Q: The target is Holliday junction resolvase, with this sequence: MNSRQKGAAGERELARKLRDLGYDCRRGQQYSGANGDADVVGLPGIHIECKRVERLCIEDAIAQAKRDAREGEMPVVMHRKNHCEWLVTMPLDQWIEIYREWEAG

The starting minibinder is: DAALQRYHRARLFRLLRRYGRFLDELRGFKERVGEKEEKAKKGKPLSEEEKETIERIAARYALRGARLRRKIARAAAAVQ

Predicted structure:
Amino acid sequence: MNSRQKGAAGERELARKLRDLGYDCRRGQQYSGANGDADVVGLPGIHIECKRVERLCIEDAIAQAKRDAREGEMPVVMHRKNHCEWLVTMPLDQWIEIYREWEAG
Amino acid sequence: DAALQRYHRARLFRLLRRYGRFLDELRGFKERVGEKEEKAKKGKPLSEEEKETIERIAARYALRGARLRRKIARAAAAVQ
């Protein structure tokens, strides 16, 4: 299985997880993503890079998310190893914007 | 206090813009569900799992909408 097929399986897994959490999420379309469509779409204002890998270079993944995010989108990496929970990594400056909204109620 | 009132008005505008985007998202969701239902009439019916997922997402939209409306109401009251 090539890297594209492995990436597709991880993206389906993540999209299903997000749907289970109540969000209308699905894999990004190949042609619409030629210049930056997210791996998984359906979280408004969030650009998702999906990494279903055992070894992750988080700095590279974040840099990719930043390059591919559209104007006004928050770049995030959603990633998971076998037998572990899904995690989200994002730049601190973006996380603090979410915190400010949560804190304000 | 003029500075405090400017803050409250700015927050109200941001919340109203968020609510507009939320309504657009909800419309898109309803359209995608409608397309799935039309295809199911002509082919394989929606599975129970698919129906449950649609209901879960719809319930989440209802909660999100209610929360945004409450935040807007509080922000509007603070402008006074």

A: All structures and outcomes here are computed predictions, and none is measured in a laboratory.

Q: How does a candidate with Y61K and R64Q, both in binder helix 2, fare?

A: The start has no reliable placement on the target, so neither old residue has assignable contacts. The candidate is about level by the score and is just as hard to place. The start remains the running best.

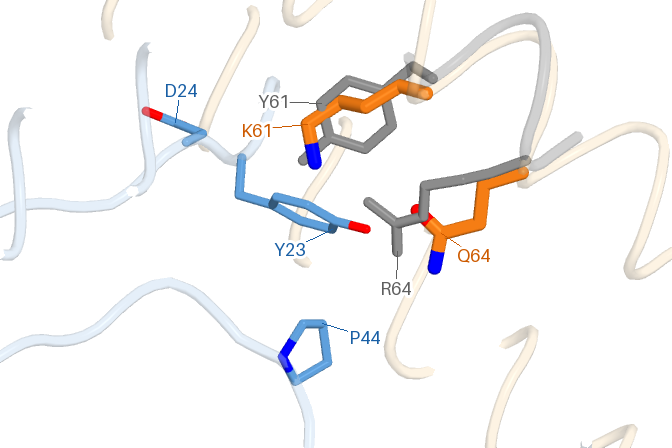
Y61K and R64Q with target Tyr23, Asp24 and Pro44, showing old side chains in gray, new ones in orange and target residues in blue. Each close-up shows one of several predicted models, with close polar atoms joined by dashes; only those that persist from model to model count as bonds in the text.

Q: What about R11Y in helix 1 with R60N in helix 2?

A: Again, the old contacts are unknown. This candidate is far superior by the score and becomes the running best. Binder Asn60 rests against target Gly22 and hydrogen-bonds to its backbone, while binder Tyr11 makes no lasting contact. A short amide plausibly suits the exposed backbone of a glycine, though neither change is isolated.

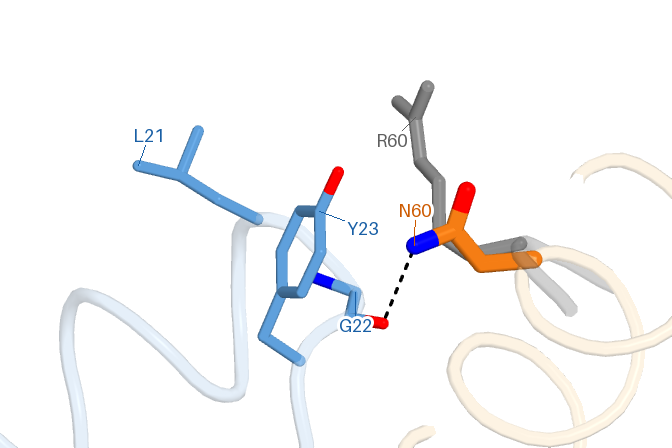
R60N beside target Leu21, Gly22 and Tyr23.

Q: What does E25H do?

A: Glu25, in binder helix 1, lies against target Pro44. Histidine proves far superior by the score and is carried forward. It touches both Gly42 and Pro44 in that target loop, so its ring may fit there better than a carboxylate. Elsewhere, binder Tyr11 gains a hydrogen bond to target Glu101, and binder Arg56 loses a salt bridge to target Asp20.

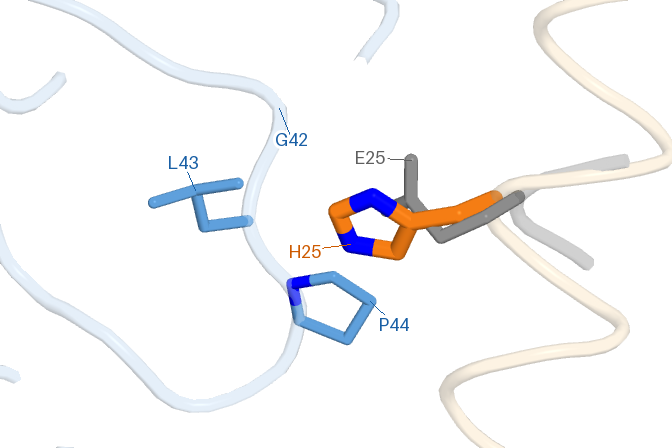
E25H with target Gly42, Leu43 and Pro44.

Q: And F29Q together with R56H?

A: Binder Phe29 contacts target Asp24, and binder Arg56 meets target Asp20 and Gly22. By the score, the pair is far inferior. The binder can no longer be placed reliably, and either change could be responsible.

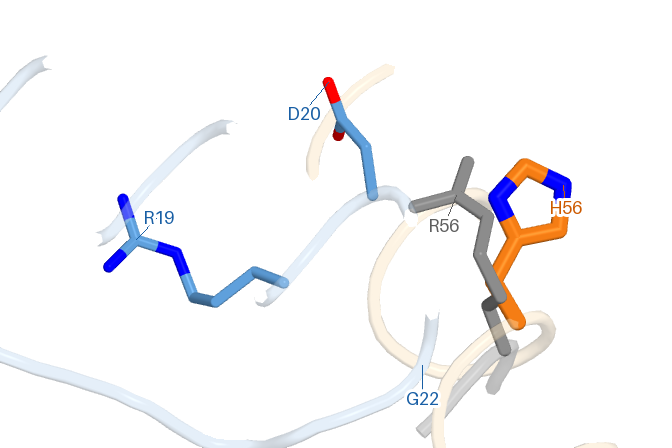
R56H near target Arg19, Asp20 and Gly22.

Q: How do N60L and R64Q compare with the running best?

A: Binder Asn60 hydrogen-bonds to target Gly22, and binder Arg64 leans on target Tyr23. The result is far inferior by the score. Leucine still touches Gly22, but its side chain cannot hydrogen-bond, and glutamine has no stable contact. Either loss may matter.

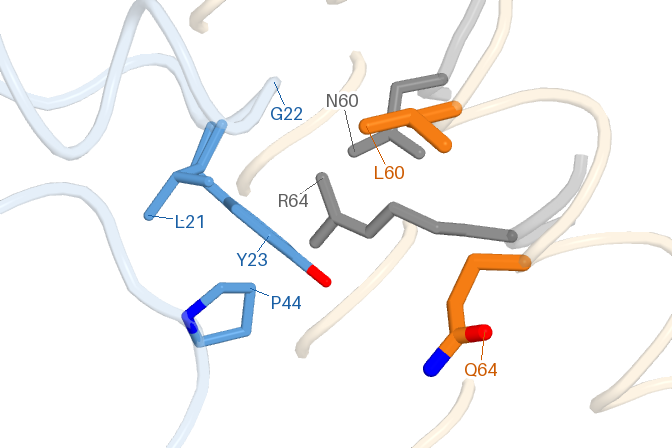
N60L and R64Q with target Leu21, Gly22, Tyr23 and Pro44.

Q: Suppose the changes are R32Q and K71G?

A: Binder Arg32 forms a salt bridge with target Asp24 while lying against the like-charged target Arg26. Binder Lys71 pairs with target Glu101. This candidate comes out far inferior by the score. Both salt bridges vanish, which probably hurts, and glycine may also destabilize helix 2.

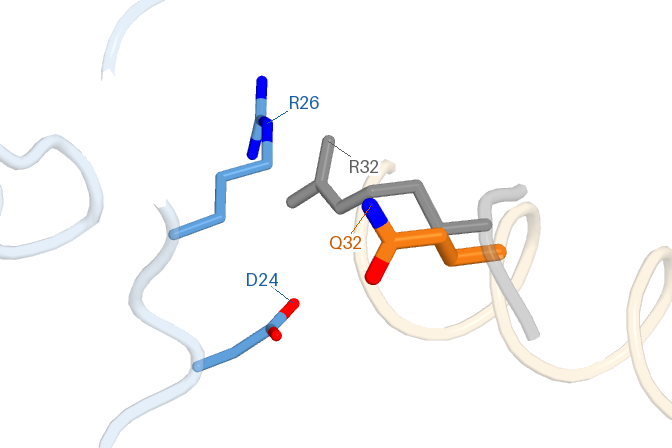
R32Q beside target Asp24 and Arg26.

Q: What happens with F29L alone?

A: Binder Phe29 sits against target Asp24. The leucine version is far inferior by the score. It still reaches Asp24, but other contacts shift: binder Tyr11 leaves target Glu101, for example, while binder Tyr61 meets target Tyr23 and Asp24. The aromatic ring may help set how the binder sits.

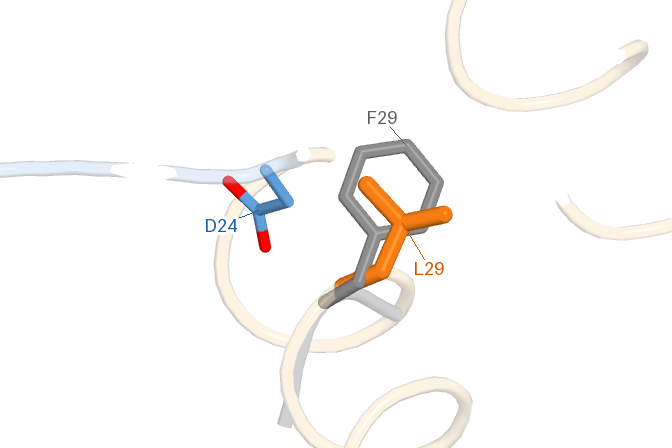
F29L with target Asp24.

Q: And R18E with R32L?

A: These binder arginines form salt bridges with target Glu101 and Asp24, respectively. Replacing them gives a far inferior candidate by the score. The glutamate holds no contact, and the leucine only grazes target Asp24 and Arg26. Binder Arg14 now pairs with Glu101, apparently without making up for the lost charge pairs.

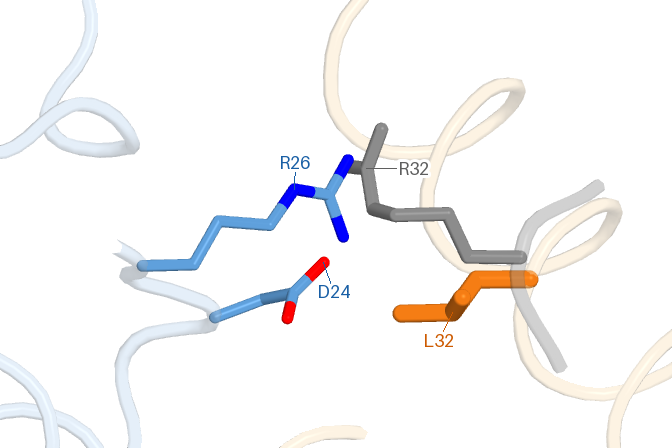
R32L near target Asp24 and Arg26.

Q: What of R32V with K71Q?

A: Binder Arg32 and Lys71 pair with target Asp24 and Glu101. This too is far inferior by the score. Valine loses steady contact, and glutamine just brushes Glu101. The missing salt bridges are the likely cost, even though binder Arg56 regains one with target Asp20.

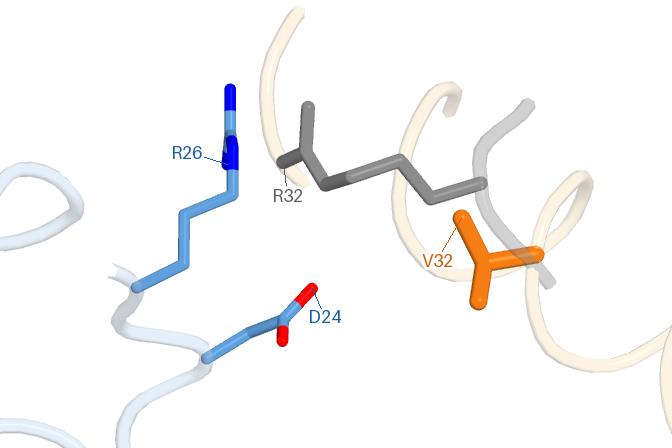
R32V with target Asp24 and Arg26.

Q: How does I57Y turn out?

A: Ile57, in binder helix 2, nestles among target Arg19, Gly22, Tyr23 and Asp24. Tyrosine is far inferior by the score. It touches the same residues, so its contacts do not explain the drop. Binder Arg56 does lose touch with Gly22, hinting that the ring crowds the site.

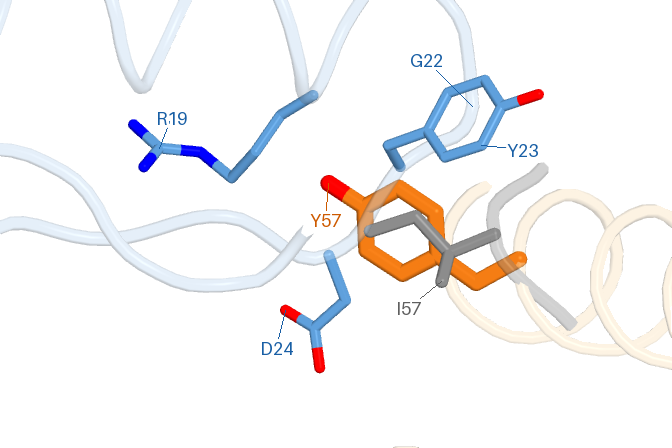
I57Y among target Arg19, Gly22, Tyr23 and Asp24.

Q: What about H25L plus R56Q?

A: Binder His25 meets target Gly42 and Pro44, and binder Arg56 meets target Asp20 and Gly22. The combination ranks far inferior by the score. No dependable placement emerges, leaving the cause unresolved.

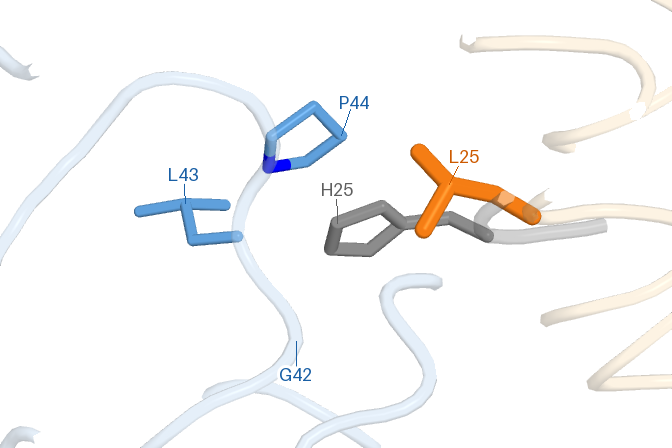
H25L beside target Gly42, Leu43 and Pro44.

Q: And R18F with R21L, both in helix 1?

A: Binder Arg18 pairs with target Glu101, and binder Arg21 touches target Gly45. The candidate is superior by the score and takes over as the running best. Both new side chains settle against target Pro44. Nonpolar contact with the proline ring plausibly outweighs the lost salt bridge, though the credit cannot be divided.

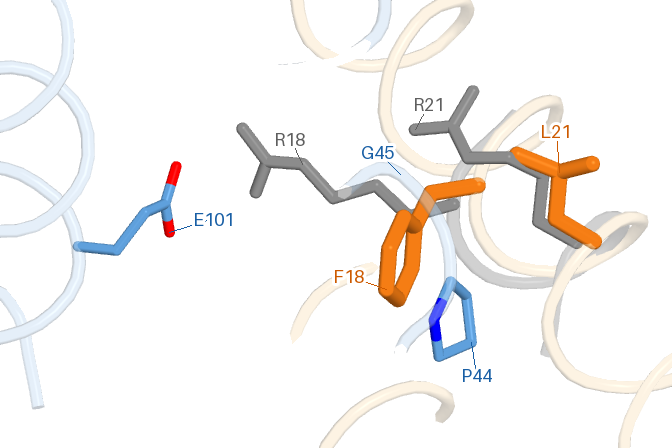
R18F and R21L with target Pro44, Gly45 and Glu101.

Q: What does I57W do to this running best?

A: Binder Ile57 still contacts target Arg19, Gly22, Tyr23 and Asp24. By the score, tryptophan is far inferior. It hydrogen-bonds to the Arg19 backbone but loses Tyr23. Binder Glu49, Thr53 and Arg56 also lose contacts with target Arg16, Arg19 and Asp20, respectively. As with tyrosine, extra bulk may displace helix 2.

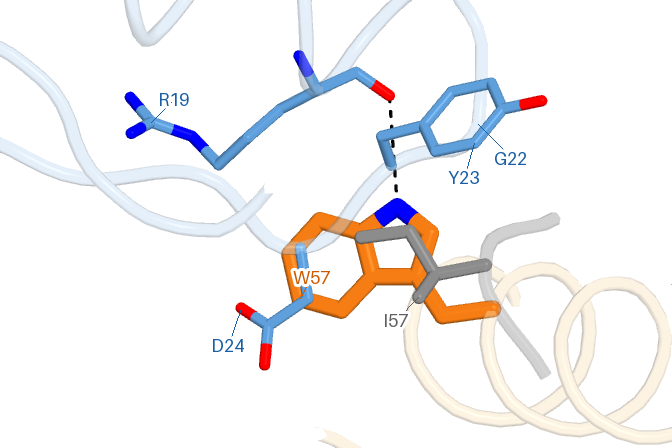
I57W among target Arg19, Gly22, Tyr23 and Asp24.

Q: How about R56K?

A: Binder Arg56 now hydrogen-bonds to the backbone of target Arg19 and touches target Asp20 and Gly22. Lysine is roughly equal by the score, so arginine stays. The lysine bonds to the Asp20 backbone instead and still touches Gly22, suggesting that either long, positive side chain can serve.

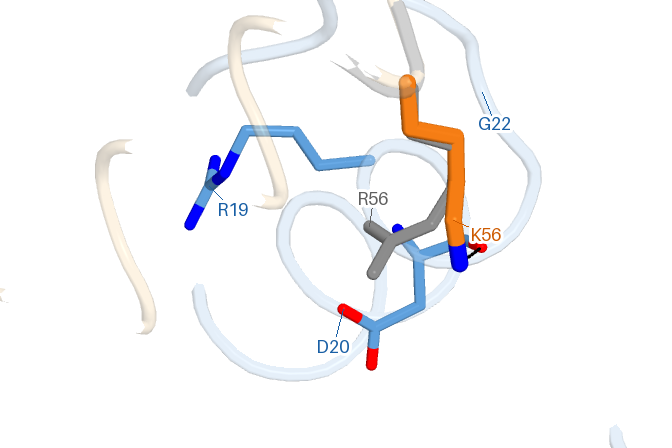
R56K near target Arg19, Asp20 and Gly22.

Q: And R74L?

A: Arg74, in binder helix 2, only skims target Ala104 and Gly105. The score is essentially unchanged, and the change is not kept. Leucine makes no persistent contact, which fits a position at the rim of the interface.

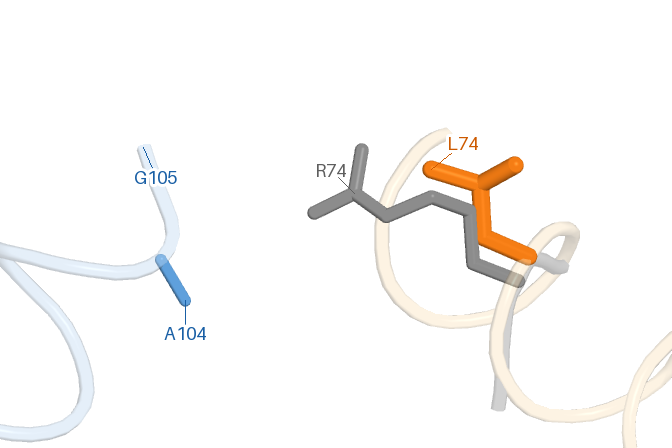
R74L with target Ala104 and Gly105.

Q: What comes of N60R with R74W?

A: Binder Asn60 hydrogen-bonds to target Gly22, while binder Arg74 hardly reaches the target. This pair is far inferior by the score. The new arginine bonds to the backbone of target Leu21 and touches target Gly22 and Tyr23, while tryptophan finds no stable partner. Since position 74 tolerates leucine, losing Asn60 is the likelier cause, though that is not isolated.

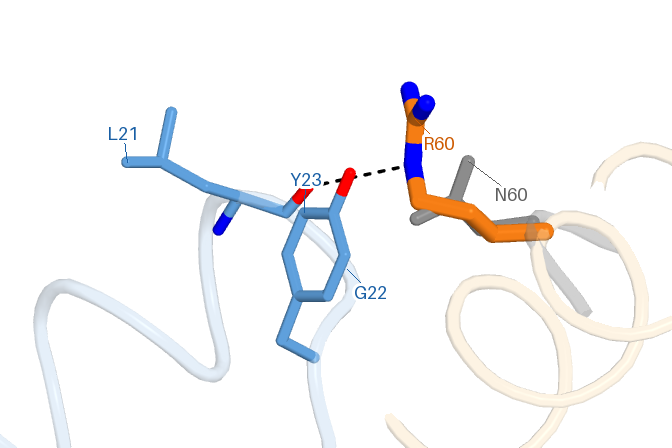
N60R beside target Leu21, Gly22 and Tyr23.

Q: How does H25L fare with I57R?

A: Binder His25 lies on target Gly42 and Pro44, and binder Ile57 on the patch around target Tyr23. The candidate is far inferior by the score. Its placement becomes uncertain, perhaps because both patches are disturbed at once.

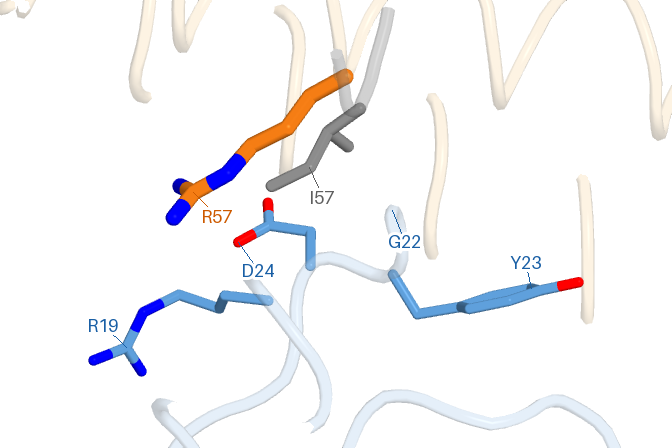
I57R with target Arg19, Gly22, Tyr23 and Asp24.

Q: And R32W with R56N?

A: Binder Arg32 pairs with target Asp24, and binder Arg56 bonds to the backbone of target Arg19. The result is inferior by the score. Tryptophan lies against target Arg26 with no salt bridge, and asparagine makes no lasting contact, probably because it is too short.

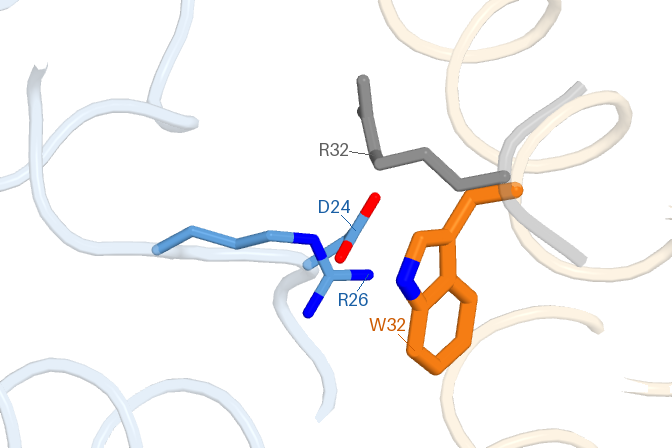
R32W near target Asp24 and Arg26.

Q: Which design is best overall?

A: The one carrying R11Y, R18F, R21L, E25H and R60N. It is far superior to the start by the score, and its interface is predicted with confidence. Its sequence is: DAALQRYHRAYLFRLLRFYGLFLDHLRGFKERVGEKEEKAKKGKPLSEEEKETIERIAANYALRGARLRRKIARAAAAVQ

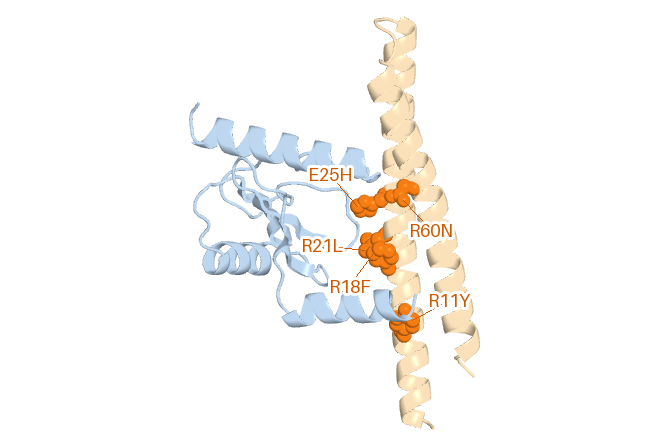
The whole final complex, with the target pale blue, the binder pale orange and side chains that differ from the start as orange spheres.

Q: What does this target want from a binder?

A: At the target loop around Pro44, the predictions favor rings and nonpolar side chains: binder Phe18, Leu21 and His25. Along target Arg19 to Asp24, they favor a compact hydrophobic residue at binder position 57, an asparagine at 60 that hydrogen-bonds to backbone, phenylalanine at 29, and arginine or lysine at 56.

They also favor complementary charges around these patches, with binder Arg32 facing target Asp24 and binder Arg14 and Lys71 facing target Glu101, although no single change isolates these. Binder Tyr11 adds a hydrogen bond to Glu101.

They disfavor large aromatics at binder position 57, leucine at 29, and combinations that remove binder His25, Arg32 or Asn60.